Researcher: The target is RNA 2',3'-cyclic phosphodiesterase from Methanobacteriaceae.

Target sequence: MRAFLAVDVDSTLNYEIQKVQKELKKTAAPLKMVEPENLHFTFKFFGEISPTQTENIIQITQDKLEKYKSFPLNIKGTGVFPSMGYMRVIWLGVEEPEQFSQLQRDLDQEFVKMGFKKERSYIPHLTIARVKGPRNKEILAETVQKLESIEIGQMTLEKIVLKKSELTPVGPIYTDIQQFFI

Starting binder: MKHMEEFRKAMEKFIRENPVGAEEYMRRFEEAFKKLEEVVREGGPGSEEYKRRLDEAIEKLLDVLHDHYEESQAPRDEFEKVFRLLERLMKSLQ

Predicted starting complex, target first:
């Protein structure tokens, strides 16, 4: 199965995130918005994993998280991927991301021991929209820049989820395989 | 052109090393790269028509790169390396 490890965004932030998405929609750029139920931060993409790998990922994640307490995430600021001139993904950032980054790094060190590739970056990103073409890209870039310091709000990182990803004709469907509480 | 060859090699390597859908993405890449070669061969740097045609060709190459990245779940740093080469290529052709 195709799987990834993620943190779901607290639904109390949906309204503020939807306000940013509405501003992006006003550009009339060709965008696909991320639905509230799919808003998340990704810790690790595993790709295709076996039942044995799944069991090992679950055990390793449970064991590593015993050393952690929950902590706040302050969601603030906008970014793009891969660049402002050629946007394909628009995301929201985290202010003072060090605790998130350390937890992600600690988990990734264990997954590298299993043979997964090391992540190059441990900076959190919350994807909110995907760009589907170049129409109005200059207006879109101006809007993203105007929002670069937008403050969304705070949530508590207290749950991590191993998710299954299935591609369907209407897009990806995510299913929770295992929840981990901090 | 050195930047075109460097990008071509990097893109081909990226597709081969992330093999989900690789045959189709290689075909899409070859088609998009040929369009870029046509724009460069026909020339006219500095004109508005050349700029438009160049940007369209670069957008098609980015679509192949990004669509493959999403489908293959390639590592982000591998994508970014190839993307930086695409950006350098675009700047060199303007």
């Amino acid at each position: 199965m195709r799987a990834f490890l993620a943190v779901d965004v607290d639904s109390t932030l949906n309204y503020e995130i939807q306000k940013v998405q509405k501003e992006l929609k006003k550009t009339a750029a060709p965008l696909k918005m991320v639905e509230p139920e799919n808003l998340h931060f990704t810790f690790k993409f595993f790709g295709e994993i076996s039942p044995t790998q799944t069991e090992n990922i679950i055990q390793i994640t449970q064991d590593k998280l015993e050393k952690y307490k929950s902590f706040p995430l302050n969601i603030k600021g906008t970014g793009v991927f891969p660049s402002m001139g050629y946007m394909r993904v628009i995301w929201l950032g985290v202010e003072e991301p060090e605790q998130f980054s350390q937890l992600q790094r600690d988990l990734d060190q264990e997954f590298v021991k299993m043979g997964f590739k090391k992540e190059r970056s441990y900076i959190p990103h919350l994807t909110i929209a995907r760009v589907k073409g170049p129409r109005n890209k200059e207006i879109l870039a101006e809007t993203v820049q105007k929002l670069e310091s937008i403050e969304i709000g705070q949530m508590t990182l207290e749950k991590i989820v191993l998710k299954k990803s299935e591609l369907t004709p209407v897009g990806p469907i995510y299913t929770d395989i295992q929840q981990f509480f901090i | 052109m050195k930047h075109m060859e460097e990008f071509r090699k990097a893109m081909e390597k990226f597709i081969r090393e992330n093999p989900v859908g690789a045959e189709e993405y290689m075909r899409r890449f070859e088609e998009a790269f040929k369009k870029l070669e046509e724009v460069v061969r026909e020339g006219g740097p500095g004109s508005e028509e050349y700029k438009r045609r160049l940007d369209e060709a670069i957008e098609k190459l980015l679509d192949v790169l990004h669509d493959h990245y999403e489908e293959s779940q390639a590592p982000r740093d591998e994508f970014e390396k190839v993307f930086r080469l695409l950006e350098r290529l675009m700047k060199s052709l303007q």

Modeller: All structures and binding outcomes here are computed predictions, not measurements.

Researcher: In the binder's helix 3, D63 forms a salt bridge with target R88. What does D63E do?

Modeller: It scores above the start and becomes the running best. E63 packs against R88 and the pose shifts: among other changes, binder D55 gains target P134, while binder E59 loses its salt bridge to target K137. The longer side chain may let the helix settle better.

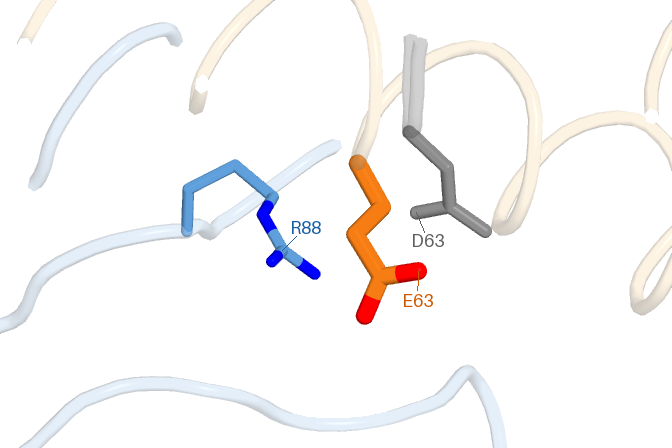
D63E beside target R88, with the old side chain gray, the new one orange and target residues blue. In every panel, a dashed line is a polar contact in that particular model; only those that persist from model to model count as bonds in the text.

Researcher: Binder L62 lies against target Y86 and R88, and E87 in the binder's helix 4 also meets Y86. What about L62W+E87W?

Modeller: The variant scores far below the running best. No reliable pose emerges. Two tryptophans may crowd the space around Y86, but neither can be blamed individually.

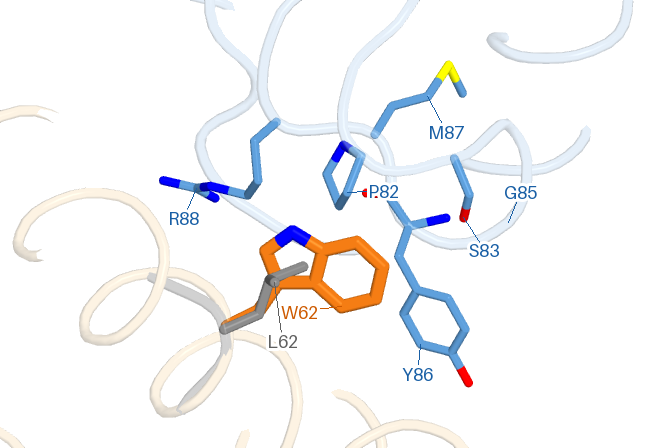
L62W laid onto the earlier pose, near target Y86 and R88.

Researcher: Binder M90, in helix 4, only grazes target Y86. How does M90L fare?

Modeller: The modelled interaction gets weaker. Leucine does pack against Y86, so the contacts don't explain the drop.

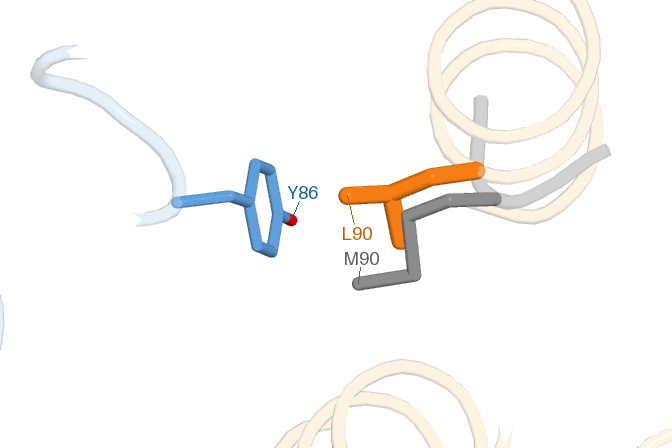
M90L beside target Y86.

Researcher: And F83V? Binder F83, also in helix 4, rests on the target's loop residues P82, S83 and Y86.

Modeller: That scores far below the running best. Valine keeps only P82, probably because it is too short to span the surface the ring covers.

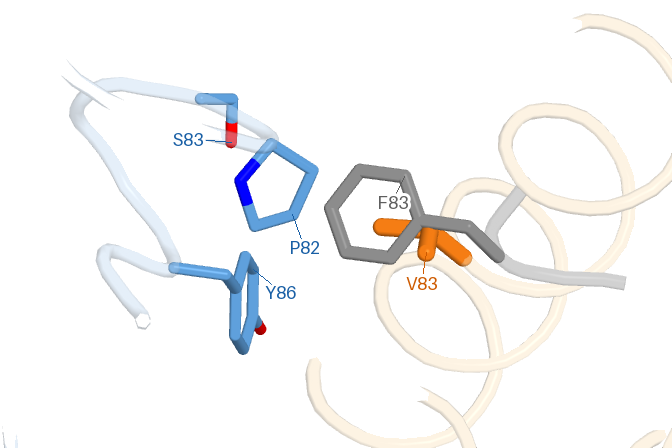
F83V with target P82, S83 and Y86.

Researcher: Binder E63 and H66 both touch target R88, and H66 also meets target F81. What happens with E63Q+H66D?

Modeller: The modelled interaction gets much weaker, and the binder's placement becomes uncertain. Losing the histidine ring, the charge at 63, or both could be responsible.

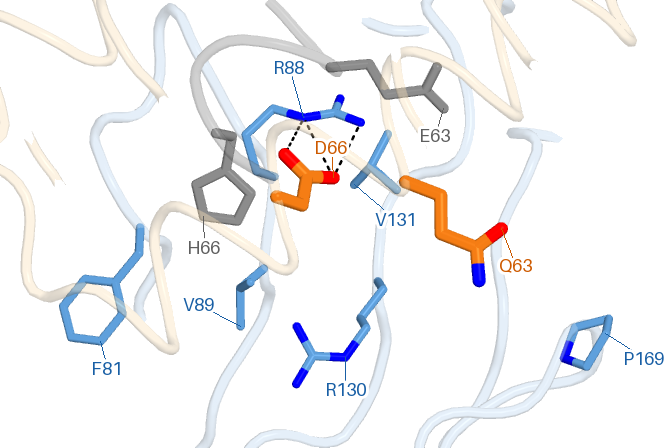
E63Q+H66D near target F81, R88 and R130.

Researcher: Binder E70 makes a salt bridge with target R130, and binder F79 sits against target F81 and P82. What does E70M+F79L give?

Modeller: It scores far below the running best, with no dependable pose. The pair removes both a charge and an aromatic ring, and either loss might matter.

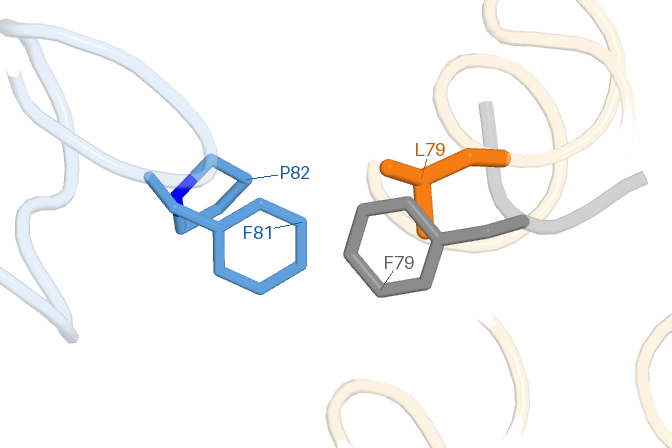
F79L with target F81 and P82.

Researcher: What if binder M90, with its faint contact to target Y86, takes the edit M90H?

Modeller: The modelled interaction gets stronger, so M90H joins D63E in the running best. Histidine both packs against Y86 and hydrogen-bonds to it. Since leucine's packing brings no benefit, the polar ring is the likely advantage.

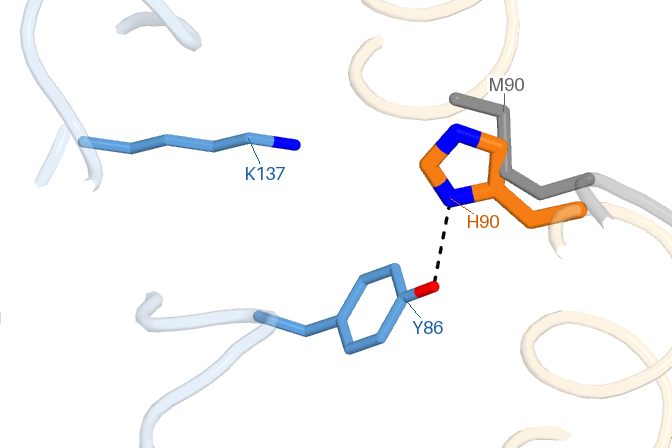
M90H with target Y86 and K137.

Researcher: Binder E80, in helix 4, has no consistent target partner in this design. Does E80M matter?

Modeller: It scores about level with the running best and isn't kept. Methionine reaches target F81, but that contact apparently adds little.

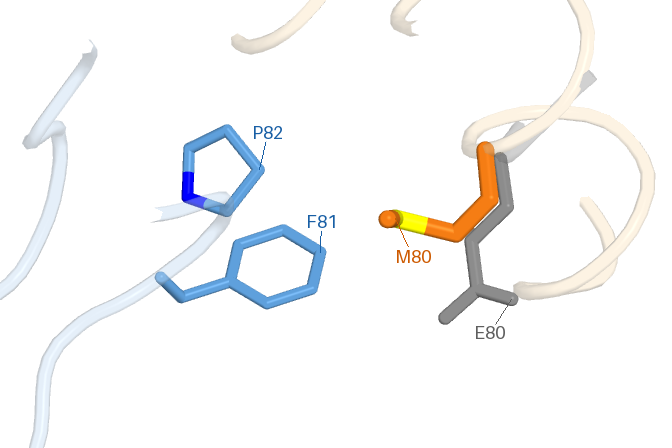
E80M near target F81 and P82.

Researcher: Binder Y69 touches target F81 and R120, with a backbone hydrogen bond to R120, while binder F83 covers target P82, S83 and Y86. How about Y69N+F83I?

Modeller: The modelled interaction gets far weaker. N69 hydrogen-bonds to R120 but gives up the packing, and I83 holds only P82. Neighbouring contacts rearrange too, with binder H66 leaving F81. The resemblance to F83V suggests that losing the ring at 83 contributes, though these edits aren't separated.

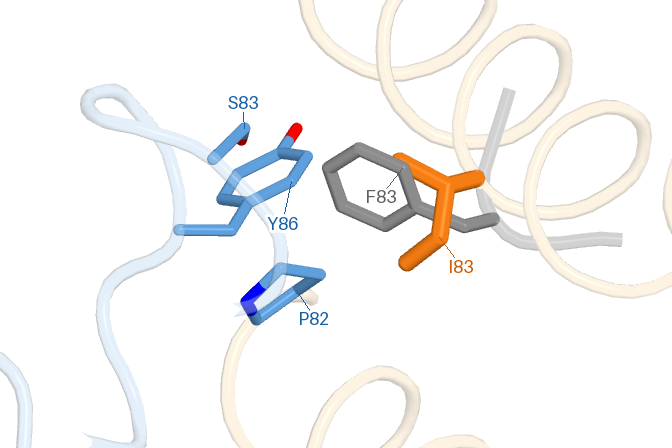
F83I with target P82, S83 and Y86.

Researcher: In a binder loop, Q73 lies against target F45 and hydrogen-bonds to its backbone. What does Q73G do?

Modeller: The modelled interaction is essentially unchanged, and Q73 stays. Glycine loses F45 and merely brushes target K117 and R120, so the F45 contacts seem dispensable.

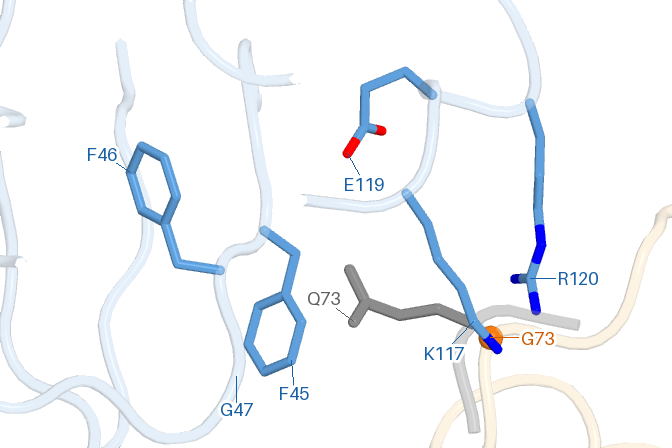
Q73G near target F45, K117 and R120.

Researcher: Binder E56 skims target P134, and binder E63 leans on target R88. Where does E56D+E63N land?

Modeller: It scores below the running best. D56 still skims P134, N63 hydrogen-bonds to R88, and binder D55 loses its salt bridge to target K137. A preference for glutamate's length and charge would fit every variant at 63, but E56D may contribute.

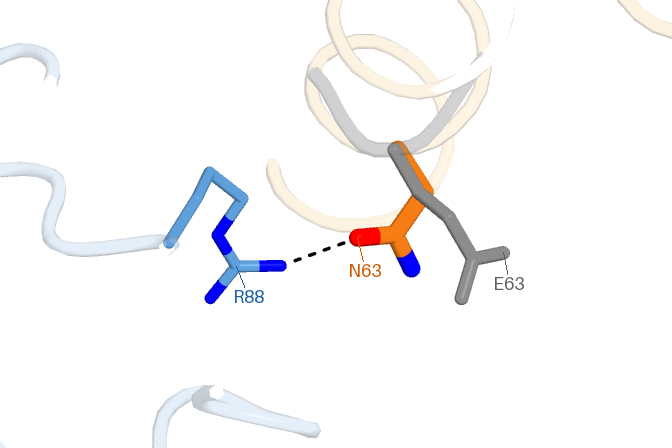
E63N beside target R88.

Researcher: F83Y adds a hydroxyl to the binder ring that covers target P82, S83 and Y86. What follows?

Modeller: The modelled interaction gets weaker. Tyrosine keeps P82 and Y86 and trades packing on S83 for a hydrogen bond. Accommodating the hydroxyl may cost more than that bond returns.

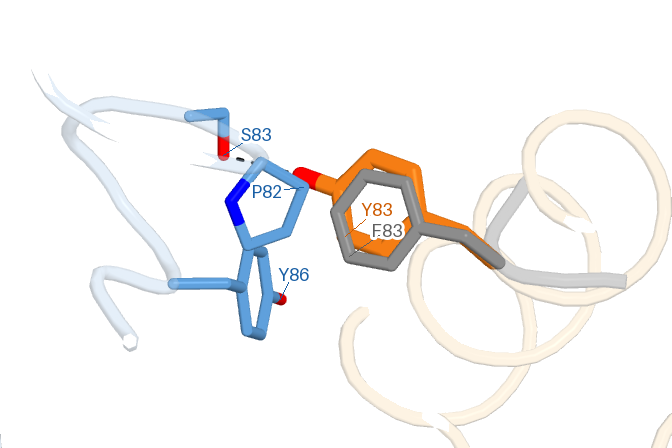
F83Y with target P82, S83 and Y86.

Researcher: Binder E59, in helix 3, forms a salt bridge with target R88 and touches target G133 and P134. Binder R76, in helix 4, rests on target F81. What about E59F+R76Q?

Modeller: This variant scores above the running best, and both edits carry forward. F59 spreads across target R88, V131, K132, G133 and P134, while Q76 hardly reaches target R120. Binder H66 gains a hydrogen bond to R88, and binder D67 and K51 gain salt bridges to target R88 and E138, respectively. The ring plausibly suits the proline and nearby nonpolar atoms while D67 takes over the charge pairing, but neither edit is tested alone.

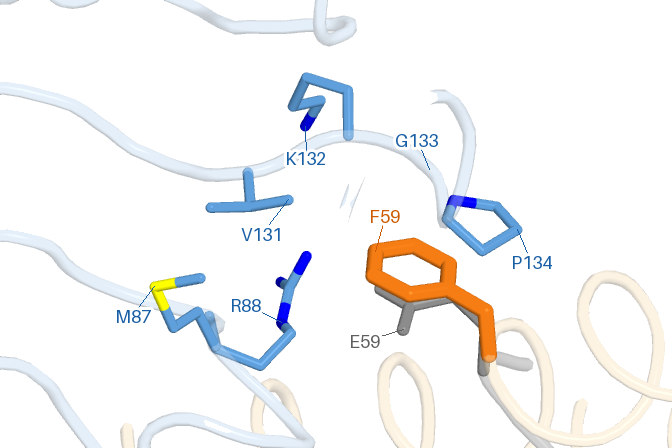
E59F with target R88 and V131 through P134.

Researcher: Binder D67 now pairs with the charge of target R88. What is the effect of D67L?

Modeller: It scores about the same, so D67 remains. Leucine scarcely contacts R88, suggesting the bridge is expendable, perhaps because binder E63 and H66 also engage that arginine.

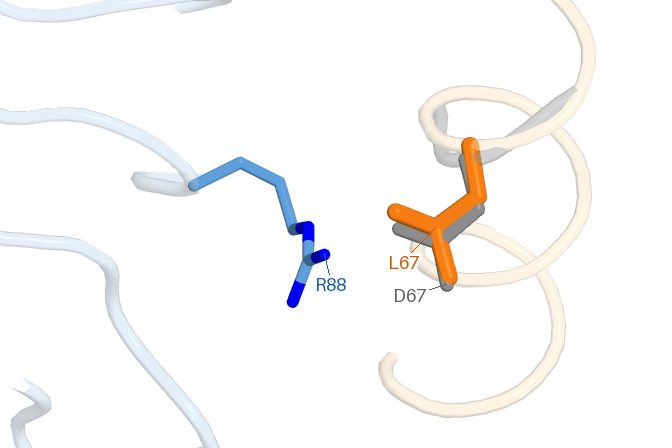
D67L beside target R88.

Researcher: And D67E, which lengthens the same binder acid facing target R88?

Modeller: The modelled interaction holds steady, and the running best is unchanged. Glutamate keeps the salt bridge, with no apparent benefit from its reach.

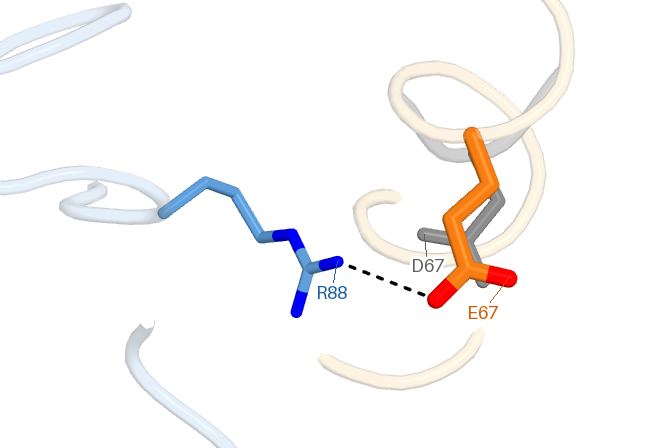
D67E beside target R88.

Researcher: Which design comes out best overall?

Modeller: The one carrying E59F+D63E+R76Q+M90H, which scores far above the start and has a confidently predicted interface.

Its sequence: MKHMEEFRKAMEKFIRENPVGAEEYMRRFEEAFKKLEEVVREGGPGSEEYKRRLDEAIFKLLEVLHDHYEESQAPQDEFEKVFRLLERLHKSLQ

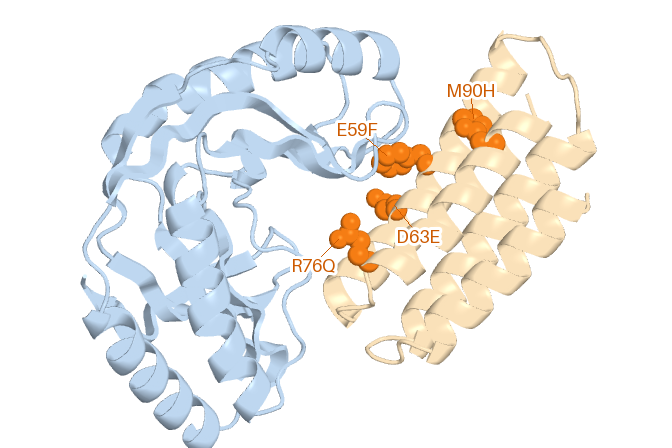
The final complex, with the target pale blue, the binder pale orange and side chains that differ from the start as orange spheres.

Researcher: What does this target want from a binder?

Modeller: The predictions favor helices 3 and 4 covering the target's F81, P82, S83, Y86 and R88, and extending to its P134 loop. On the binder, single edits support glutamate at 63 against R88, phenylalanine at 83 across P82, S83 and Y86, and histidine at 90 to hydrogen-bond with Y86. Paired edits give less direct support for phenylalanine at 59 with glutamine at 76, and for keeping leucine at 62, the rings of H66, Y69 and F79, and the acid E70. Binder positions 67, 73 and 80 tolerate the edits tried.

The predictions disfavor small branched side chains or tyrosine at binder position 83, leucine at 90, and tryptophans together at 62 and 87. An extra contact alone doesn't ensure stronger predicted binding: the side chain's shape and polarity need to suit the site.